# A helical minibinder against a DUF2314 protein

The site on this DUF2314 domain-containing protein from Rhodobacterales posed a problem of mixed chemistry. Nonpolar side chains from helices and strands lay among acids, amides and a lysine, so a binder had to cover greasy surface without stranding the polar groups beside it.

Target sequence: MPRFAIMLLSLSLAFAAPLSGHAQQGPGDESVVSIADDDPAMVDAIETARGHLGQVLTAAINEFGVAHPGLTLKVAFPVESAQMDREVIWLSDISLAQDGMAGRLANDPVAMPGLKFGDEVRFTQDMIYDWGLAGPDDRIFGHFTTRVLLDQIPKAQADEIRTMLSDDPLPEAWR

Starting binder: EEEEDEEERERRRRIRRAMQMLAPFSRRLQELEENPDDDDDDEEKRILKELINDFMALVRPFARR

The two are predicted to dock like this:
């Protein structure tokens, strides 16, 4: 299909988009500079998810600092690896801690030695890239970065995964 | 108790369907990792790894019910 040669335009240009333009290199926000890949859609998704963190945490964490079991957080941990500066991994069983937050690894990490699925880790809110919150209709709110990834796989498979997501990533009470 | 069994069966069906949806991506990632002689595969590997992790996080709230 010769028309595909004309359509190759966007992929390499999107990866050439300046990461420095996200200027989280400024004072006090260094972790954000390291989250962004070269994908502007992914950067936008992370920023959108982070913009609603206050609402998510207020709604999902009770007065004892324990989160509803349906809350999950995607957290970027600094790592010492030749392949990556940060490992982004999902956590469950979220709670507040004295100087931040705690949660349990929801997957086995690949670049965090000595840690495995189910282990408790500590993190701060500025390390959070995305979130998920189980809804009352068996659909999940949030997952803004996941929704970007779904645009990058075959539509039929992406649409099956979308049946697990709420059509609106935000609960109606936040709109 | 009957209502609990039915909820558990529905939950297991959702998880099973989810794992079946994941299987092609896991298989593709395994193929890419077993044949690492193509530099163009790095971007696809990254996307697949992140998608698998995001998908597992999506399924996990239902698995704990």
């Amino acid at each position: 299909m010769p028309r595909f040669a004309i359509m190759l335009l966007s992929l390499s240009l999107a990866f050439a988009a300046p990461l420095s333009g996200h200027a989280q290199q400024g004072p006090g926000d260094e972790s954000v500079v390291s989250i962004a890949d070269d994908d502007p859609a992914m950067v936008d998704a992370i920023e959108t998810a982070r913009g609603h963190l206050g609402q998510v945490l207020t709604a999902a964490i009770n007065e004892f600092g324990v989160a509803h079991p349906g809350l999950t957080l995607k957290v970027a941990f600094p790592v010492e690896s030749a392949q990556m500066d940060r490992e982004v991994i999902w956590l469950s069983d979220i709670s507040l801690a004295q100087d931040g937050m705690a949660g349990r690894l929801a997957n086995d990490p690949v670049a965090m030695p000595g840690l495995k699925f189910g282990d408790e880790v500590r993190f701060t809110q500025d390390m959070i890239y995305d979130w998920g919150l189980a809804g009352p209709d068996d659909r999940i709110f949030g997952h803004f970065t996941t929704r970007v990834l779904l645009d990058q796989i075959p539509k039929a498979q992406a649409d099956e995964i979308r049946t697990m997501l709420s059509d609106d990533p935000l609960p109606e009470a936040w709109r | 108790e009957e209502e609990e069994d039915e909820e558990e069966r529905e939950r297991r069906r959702r998880i099973r369907r989810a794992m079946q949806m994941l299987a092609p991506f896991s298989r593709r990632l395994q193929e890419l990792e077993e044949n690492p002689d193509d530099d163009d595969d790095d971007e696809e590997k990254r996307i697949l790894k992140e998608l698998i992790n995001d998908f597992m996080a999506l399924v996990r709230p239902f698995a704990r019910r």

All structures and effects described here came from a predictive model, and none was confirmed by experiment. Each variant was built on, and compared with, the incumbent, the best design up to that point.

## The target's helical face

The first variant changed Phe25 to Arg, Glu50 to Gln and Arg64 to Glu, and predicted binding was essentially unchanged. The binder adopted a different pose. In its first helix, Arg25 gave up the ring's contact with target Ile153 but paired with target Glu160. The other mutations removed salt bridges to target Lys74 and Asp93. Gains and losses may have cancelled, and the starting design stayed.

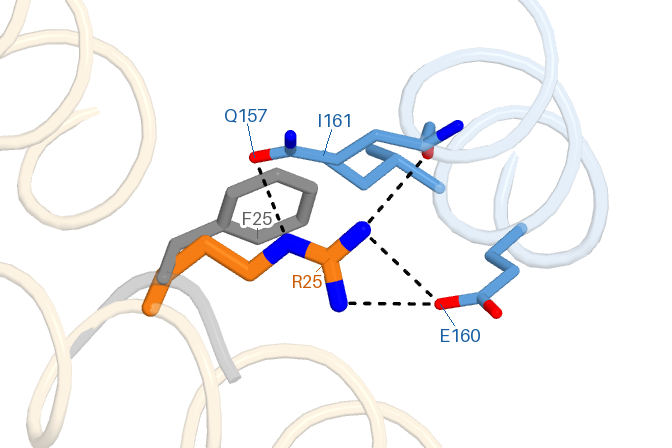
Phe25 to Arg near target Gln157, Glu160 and Ile161, with the old binder laid onto the new pose (old side chain gray, new one orange, target residues blue). Throughout, dashed lines are the polar contacts of just the one model drawn; the discussion ignores those that don't recur across predictions.

Ile47 to Phe, in the second helix, came out ahead in the prediction. Isoleucine had only grazed target Leu149 and Gln152, whereas the ring lay against both and reached Ile153. The larger side chain probably buried more of this mostly nonpolar patch. This variant became the incumbent.

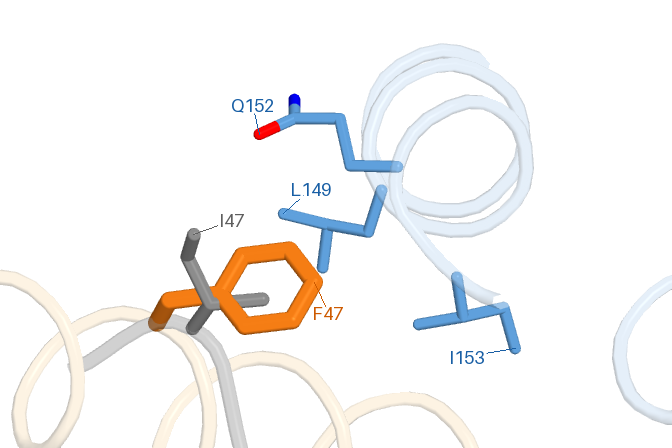
Ile47 to Phe beside target Leu149, Gln152 and Ile153.

## The second helix and the surface around target Trp90

With Asn53 to Arg, Asp54 to Lys and Val59 to Asp, predicted binding was greatly reduced, and the model found no reliable placement. Asp54 had formed a salt bridge with target Lys74 and hydrogen bonds with Trp90 and Thr146, so lysine there would face a like charge. Asp59 put a carboxylate where valine had covered target Met164. Either could have been damaging, though neither was separated from the change at peripheral position 53.

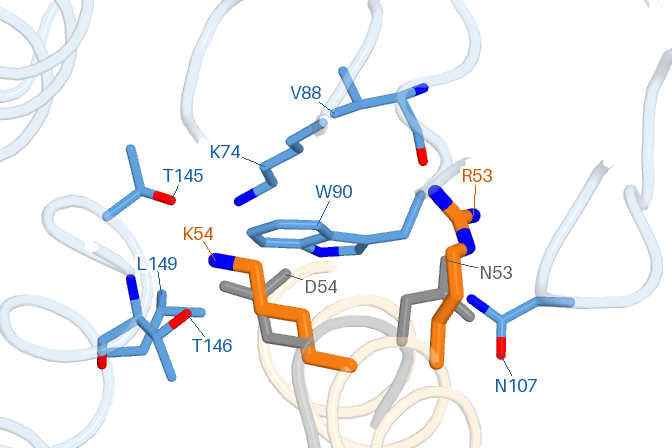
Asp54 to Lys and Asn53 to Arg, laid onto the earlier pose, near target Lys74, Trp90, Asn107 and Thr146.

Glu43 to Asp, Leu51 to Met and Arg60 to Leu scored level with the incumbent and were not kept. Position 43 had no lasting contact either way. Met51 sat more firmly on target Leu149 and Leu150, while Leu60 lost arginine's hydrogen bond to the backbone of target Ala106 and its contact with Phe117. Better packing may have offset that loss.

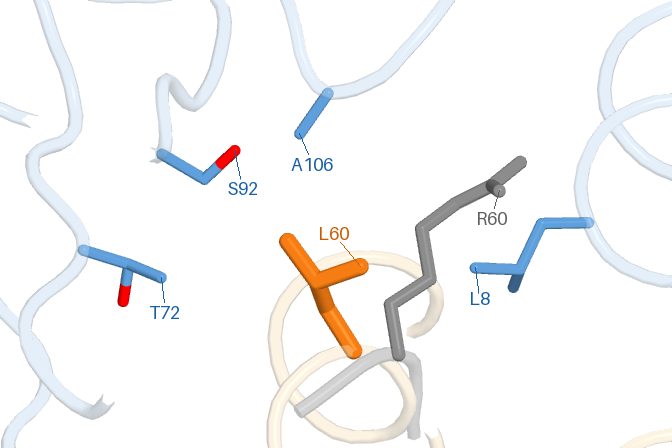
Arg60 to Leu near target Ser92 and Ala106, with the old binder laid onto the new pose.

Asn53 to Tyr alone left predicted binding about where it was. Asparagine had brushed target Val88, Trp90 and Asn107, and the ring settled on Asn107 as the pose shifted. That added contact was apparently insufficient, and the incumbent stayed.

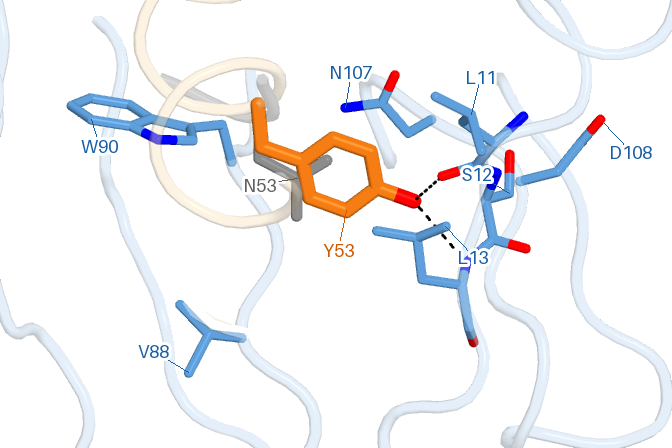
Asn53 to Tyr near target Val88, Trp90, Asn107 and Asp108.

A variant with Asn53 to Ile, Leu58 to Tyr and Arg60 to Val was far inferior by the score. Ile53 rested on target Trp90, but Val60 lost the bond to target Ala106. Leu58 had fitted among target Ile140, His143, Met164 and Leu165, of which tyrosine retained only Ile140 and Met164. A rigid, hydroxyl-bearing ring may have suited that pocket poorly, although it was not tested alone.

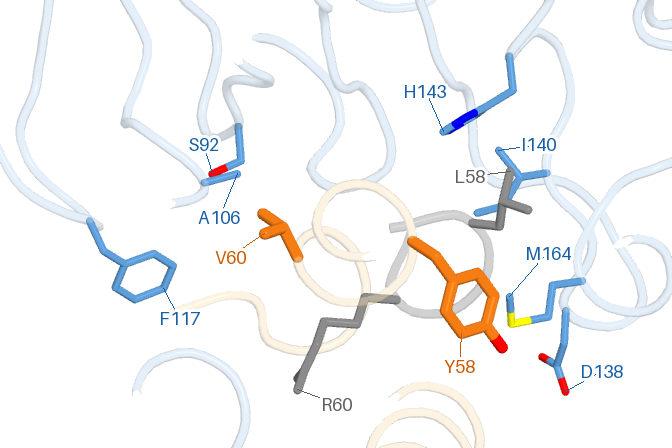
Leu58 to Tyr and Arg60 to Val near target Ala106, Phe117, Ile140, His143 and Met164.

Asn53 to Tyr, Met56 to Glu and Ala57 to Val together improved predicted binding, giving a new incumbent. Tyr53 now lay against target Ile89 and Asn107 and hydrogen-bonded to Glu87, Asn107 and the Asp108 backbone. Glu56 turned a glancing contact with target Asn107 into a hydrogen bond, and Val57 kept alanine's contact with target Trp90 while adding Thr72. Since tyrosine alone had been neutral, the gain presumably needed one or both neighbouring mutations.

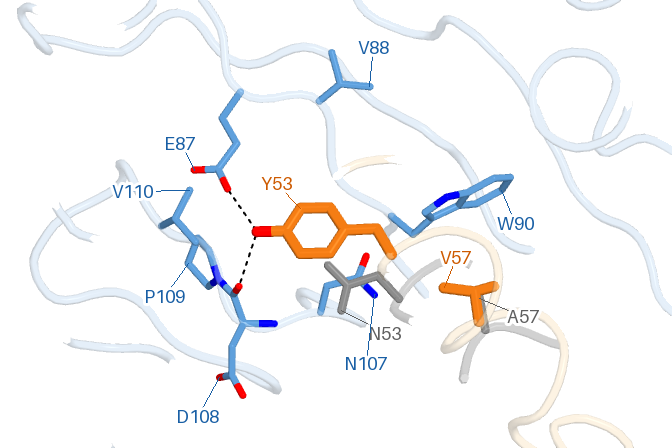
Asn53 to Tyr and Ala57 to Val near target Glu87, Trp90, Asn107 and Asp108.

## The Ile140 pocket and the target's acidic edge

Phe25 to Leu, Asp42 to Asn and Leu58 to Met gave a design expected to be a stronger binder, and all three were carried forward. Met58 held target Ile140, His143 and Leu165 and recovered Met164, which leucine had lost in the preceding pose. Its flexible chain plausibly followed the pocket better. Leu25 made less contact than phenylalanine, and position 42 stayed clear of the target. The pose also shifted, bringing binder Arg11 and Arg14 onto target Asp137, so the credit could not be assigned to one mutation.

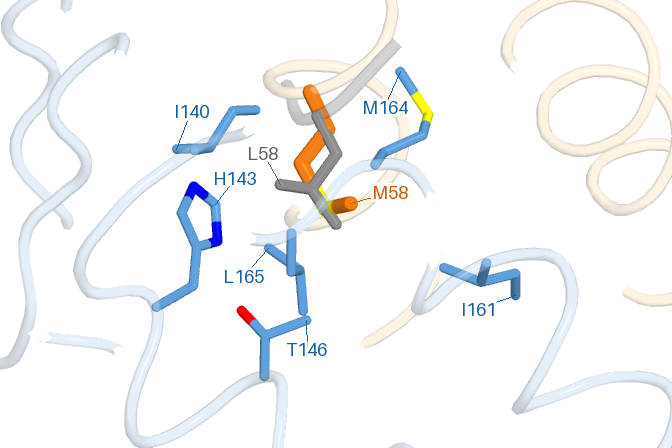
Leu58 to Met among target Ile140, His143, Met164 and Leu165.

Arg14 to Asn, in the first helix, scored far below the incumbent. Arginine had paired with target Asp137 and hydrogen-bonded to the backbones of Asp137, Asp138 and Thr163, despite the nearby positive charge of target Arg139. Asparagine bonded only to Thr163 and touched Met164. Being short and neutral, it probably could not replace that link to the acidic edge.

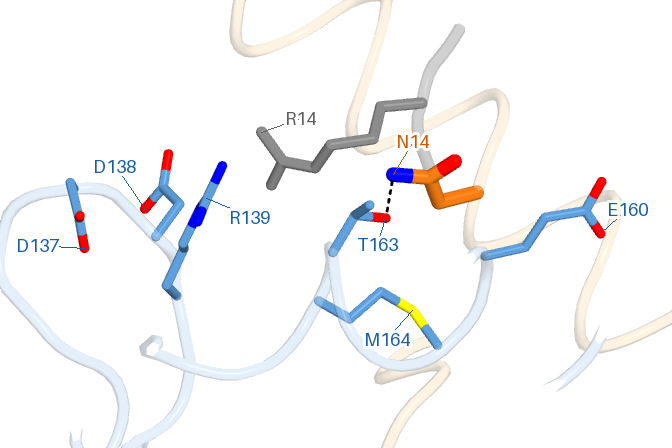
Arg14 to Asn near target Asp137, Asp138, Arg139 and Thr163.

Combining Arg14 to Asn with Pro24 to Met and Arg65 to Met came out behind in the prediction. Asn14 again bonded to target Thr163 without engaging the aspartates, and binder Arg11 slipped off target Asp137. Neither methionine found a steady partner, so the contacts did not explain why this loss was smaller than with Asn14 alone.

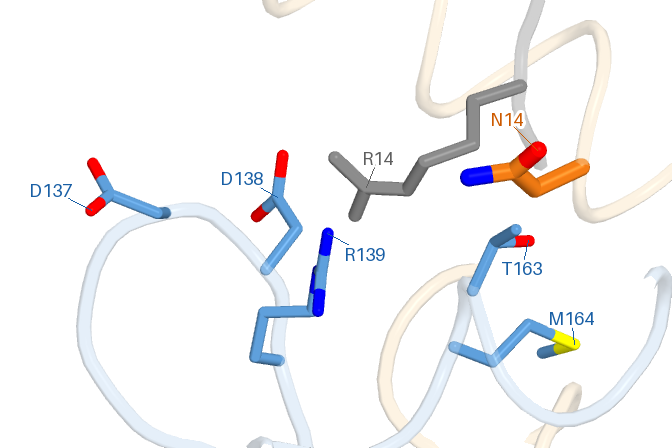
Arg14 to Asn near target Asp137, Asp138, Thr163 and Met164.

Predicted binding was reduced by Glu7 to Arg, Met58 to Leu and Pro61 to His. Position 7 remained unengaged, Leu58 touched the same pocket residues as methionine, and His61 gained contacts with target Gly70 and Ile140. However, binder Arg11 and Arg14 lost contacts around target Asp137. The cost may have lain in this repositioning of the first helix.

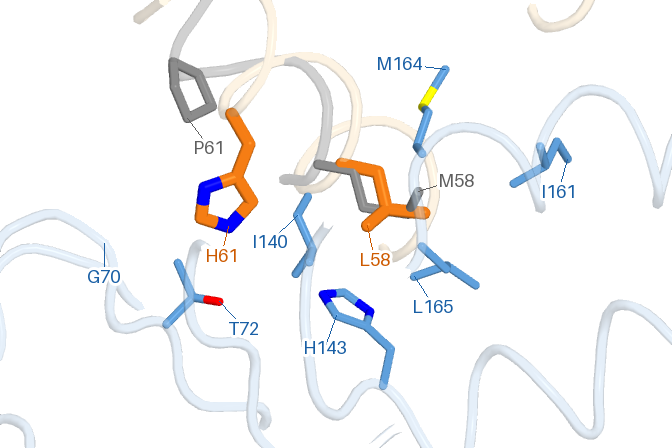
Met58 to Leu and Pro61 to His near target Gly70, Ile140, His143 and Met164.

## The margins and the Asn107 loop

Lys49 to Arg made no appreciable difference to the score and was not retained. Arginine reached target Val110, where lysine had made no stable contact, but a charged side chain leaning on a peripheral valine probably buried little.

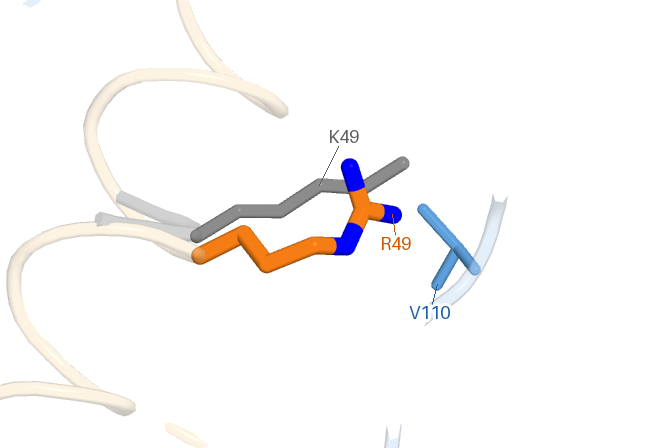
Lys49 to Arg beside target Val110.

For Asp39 to Ala, predicted binding was unchanged and the incumbent stood. The pose moved, but neither side chain engaged the target, consistent with a position outside the interface.

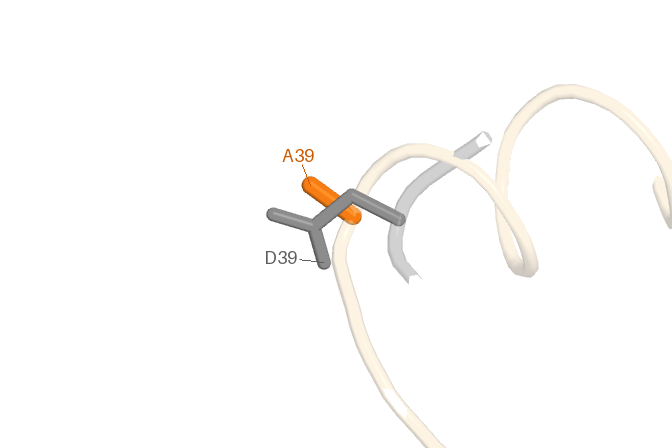
Asp39 to Ala, with no target residue close enough to be drawn.

Arg14 to Asn, Tyr53 to Arg and Arg60 to Leu yielded a variant expected to be a weaker binder. Arg53 preserved the hydrogen bonds to target Asn107 and Asp108 and added a salt bridge with Glu87. But Asn14 lost all steady contact, and Leu60 lost the bond to target Ala106. Given its effect alone, the mutation at position 14 was the likeliest cause.

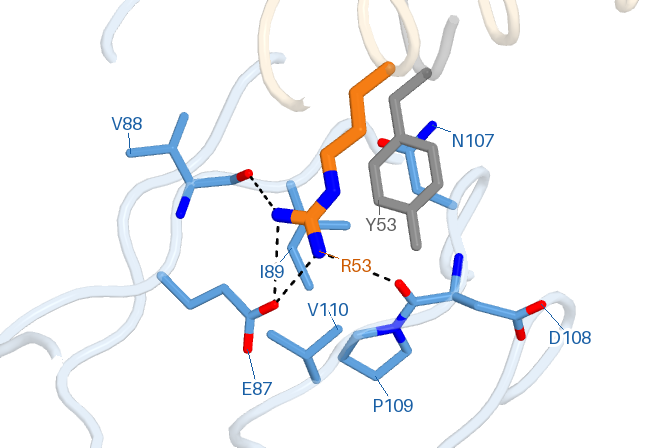
Tyr53 to Arg near target Glu87, Val88, Asn107 and Asp108.

Tyr53 to His, Val57 to Leu and Phe62 to Tyr tied with the incumbent in the prediction and were set aside. His53 still touched target Asn107, but the hydrogen bonds from binder positions 53 and 56 disappeared. Leu57 covered target Thr72 and Trp90 as valine had, and Tyr62 added a hydrogen bond to target Asp138, perhaps compensating.

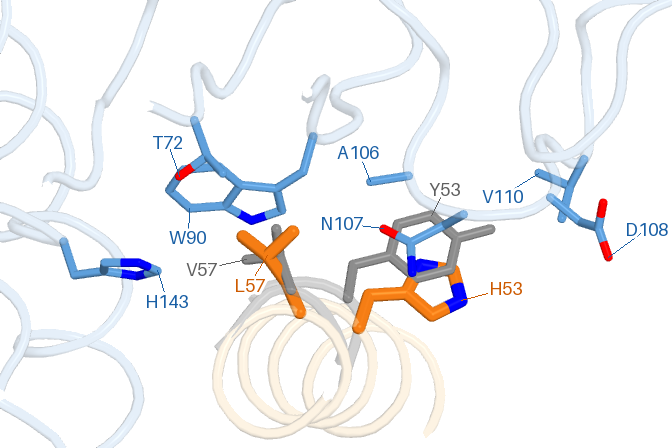
Tyr53 to His and Val57 to Leu near target Thr72, Trp90 and Asn107.

## Along the binder's first helix

Ala18 to Val, Met21 to Ser and Glu56 to His came out far behind in the prediction. Val18 added target Ile161 to alanine's contact with Met164, while Ser21 lost methionine's contact with Ile161. His56 no longer hydrogen-bonded to target Asn107, and binder Arg14 switched its salt bridge from target Asp137 to Asp138. Adding bulk at 18 while removing it at 21 may have reseated the helix unfavourably, but no mutation was isolated.

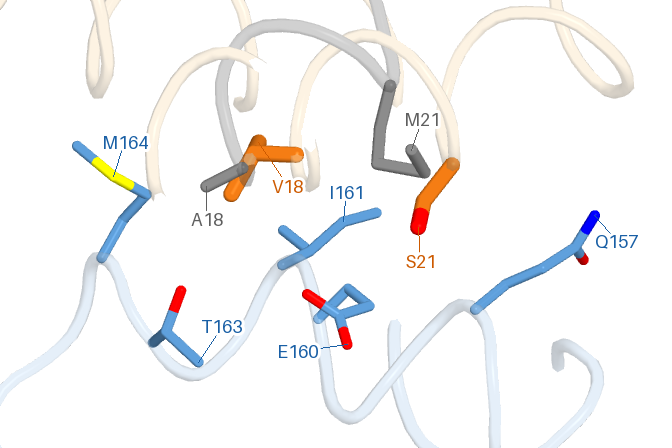
Ala18 to Val and Met21 to Ser against target Gln157, Glu160, Ile161 and Met164.

Glu7 to Arg by itself scored about the same as the incumbent and was not adopted. Glutamate had been unengaged, and arginine only skimmed target Asp137. This suggested that the earlier loss involving Arg7 owed more to Leu58 or His61.

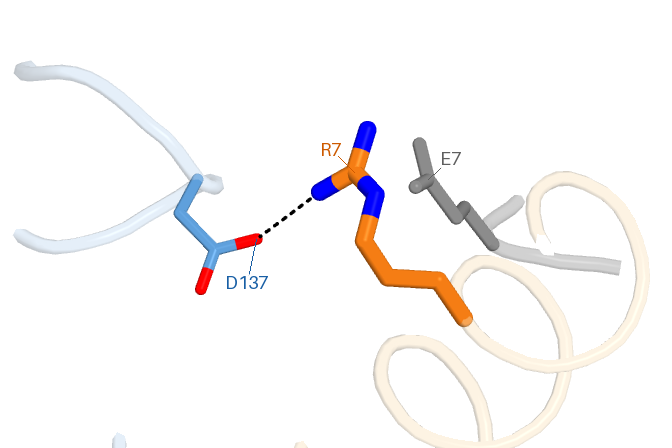
Glu7 to Arg near target Asp137.

## The resulting interface

The best design carried Phe25 to Leu, Asp42 to Asn, Ile47 to Phe, Asn53 to Tyr, Met56 to Glu, Ala57 to Val and Leu58 to Met. It scored far above the start, with a confidently modelled interface.

Final binder: EEEEDEEERERRRRIRRAMQMLAPLSRRLQELEENPDDDDDNEEKRFLKELIYDFEVMVRPFARR

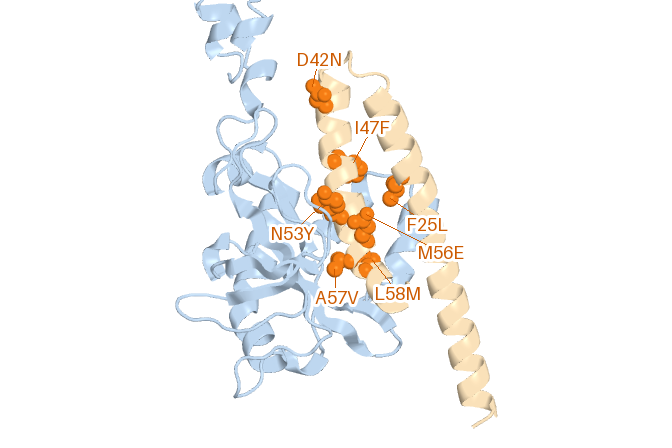
The final complex, with the target pale blue, the binder pale orange and side chains that differ from the start shown as orange spheres.

The clearest preferences in the predictions were for phenylalanine at binder position 47, over target Leu149 and Ile153, and arginine at 14, reaching target Asp137 and nearby backbone. Evidence from combined mutations favoured an acid at 54 facing target Lys74 and Trp90, a flexible nonpolar residue such as methionine at 58 in the Ile140 pocket, and Ala18, Met21 and Val59 against target Ile161 and Met164. Tyr53, Glu56 and Val57 were favoured as a group along the target's Asn107 loop and Trp90, though an alternative combination there scored as well.

The predictions argued against replacing Arg14 with a short neutral residue and, less directly, against a positive charge at 54, an acid at 59, tyrosine at 58, or valine at 18 with serine at 21. Mutations at binder positions 7, 39 and 49 offered no predicted gain.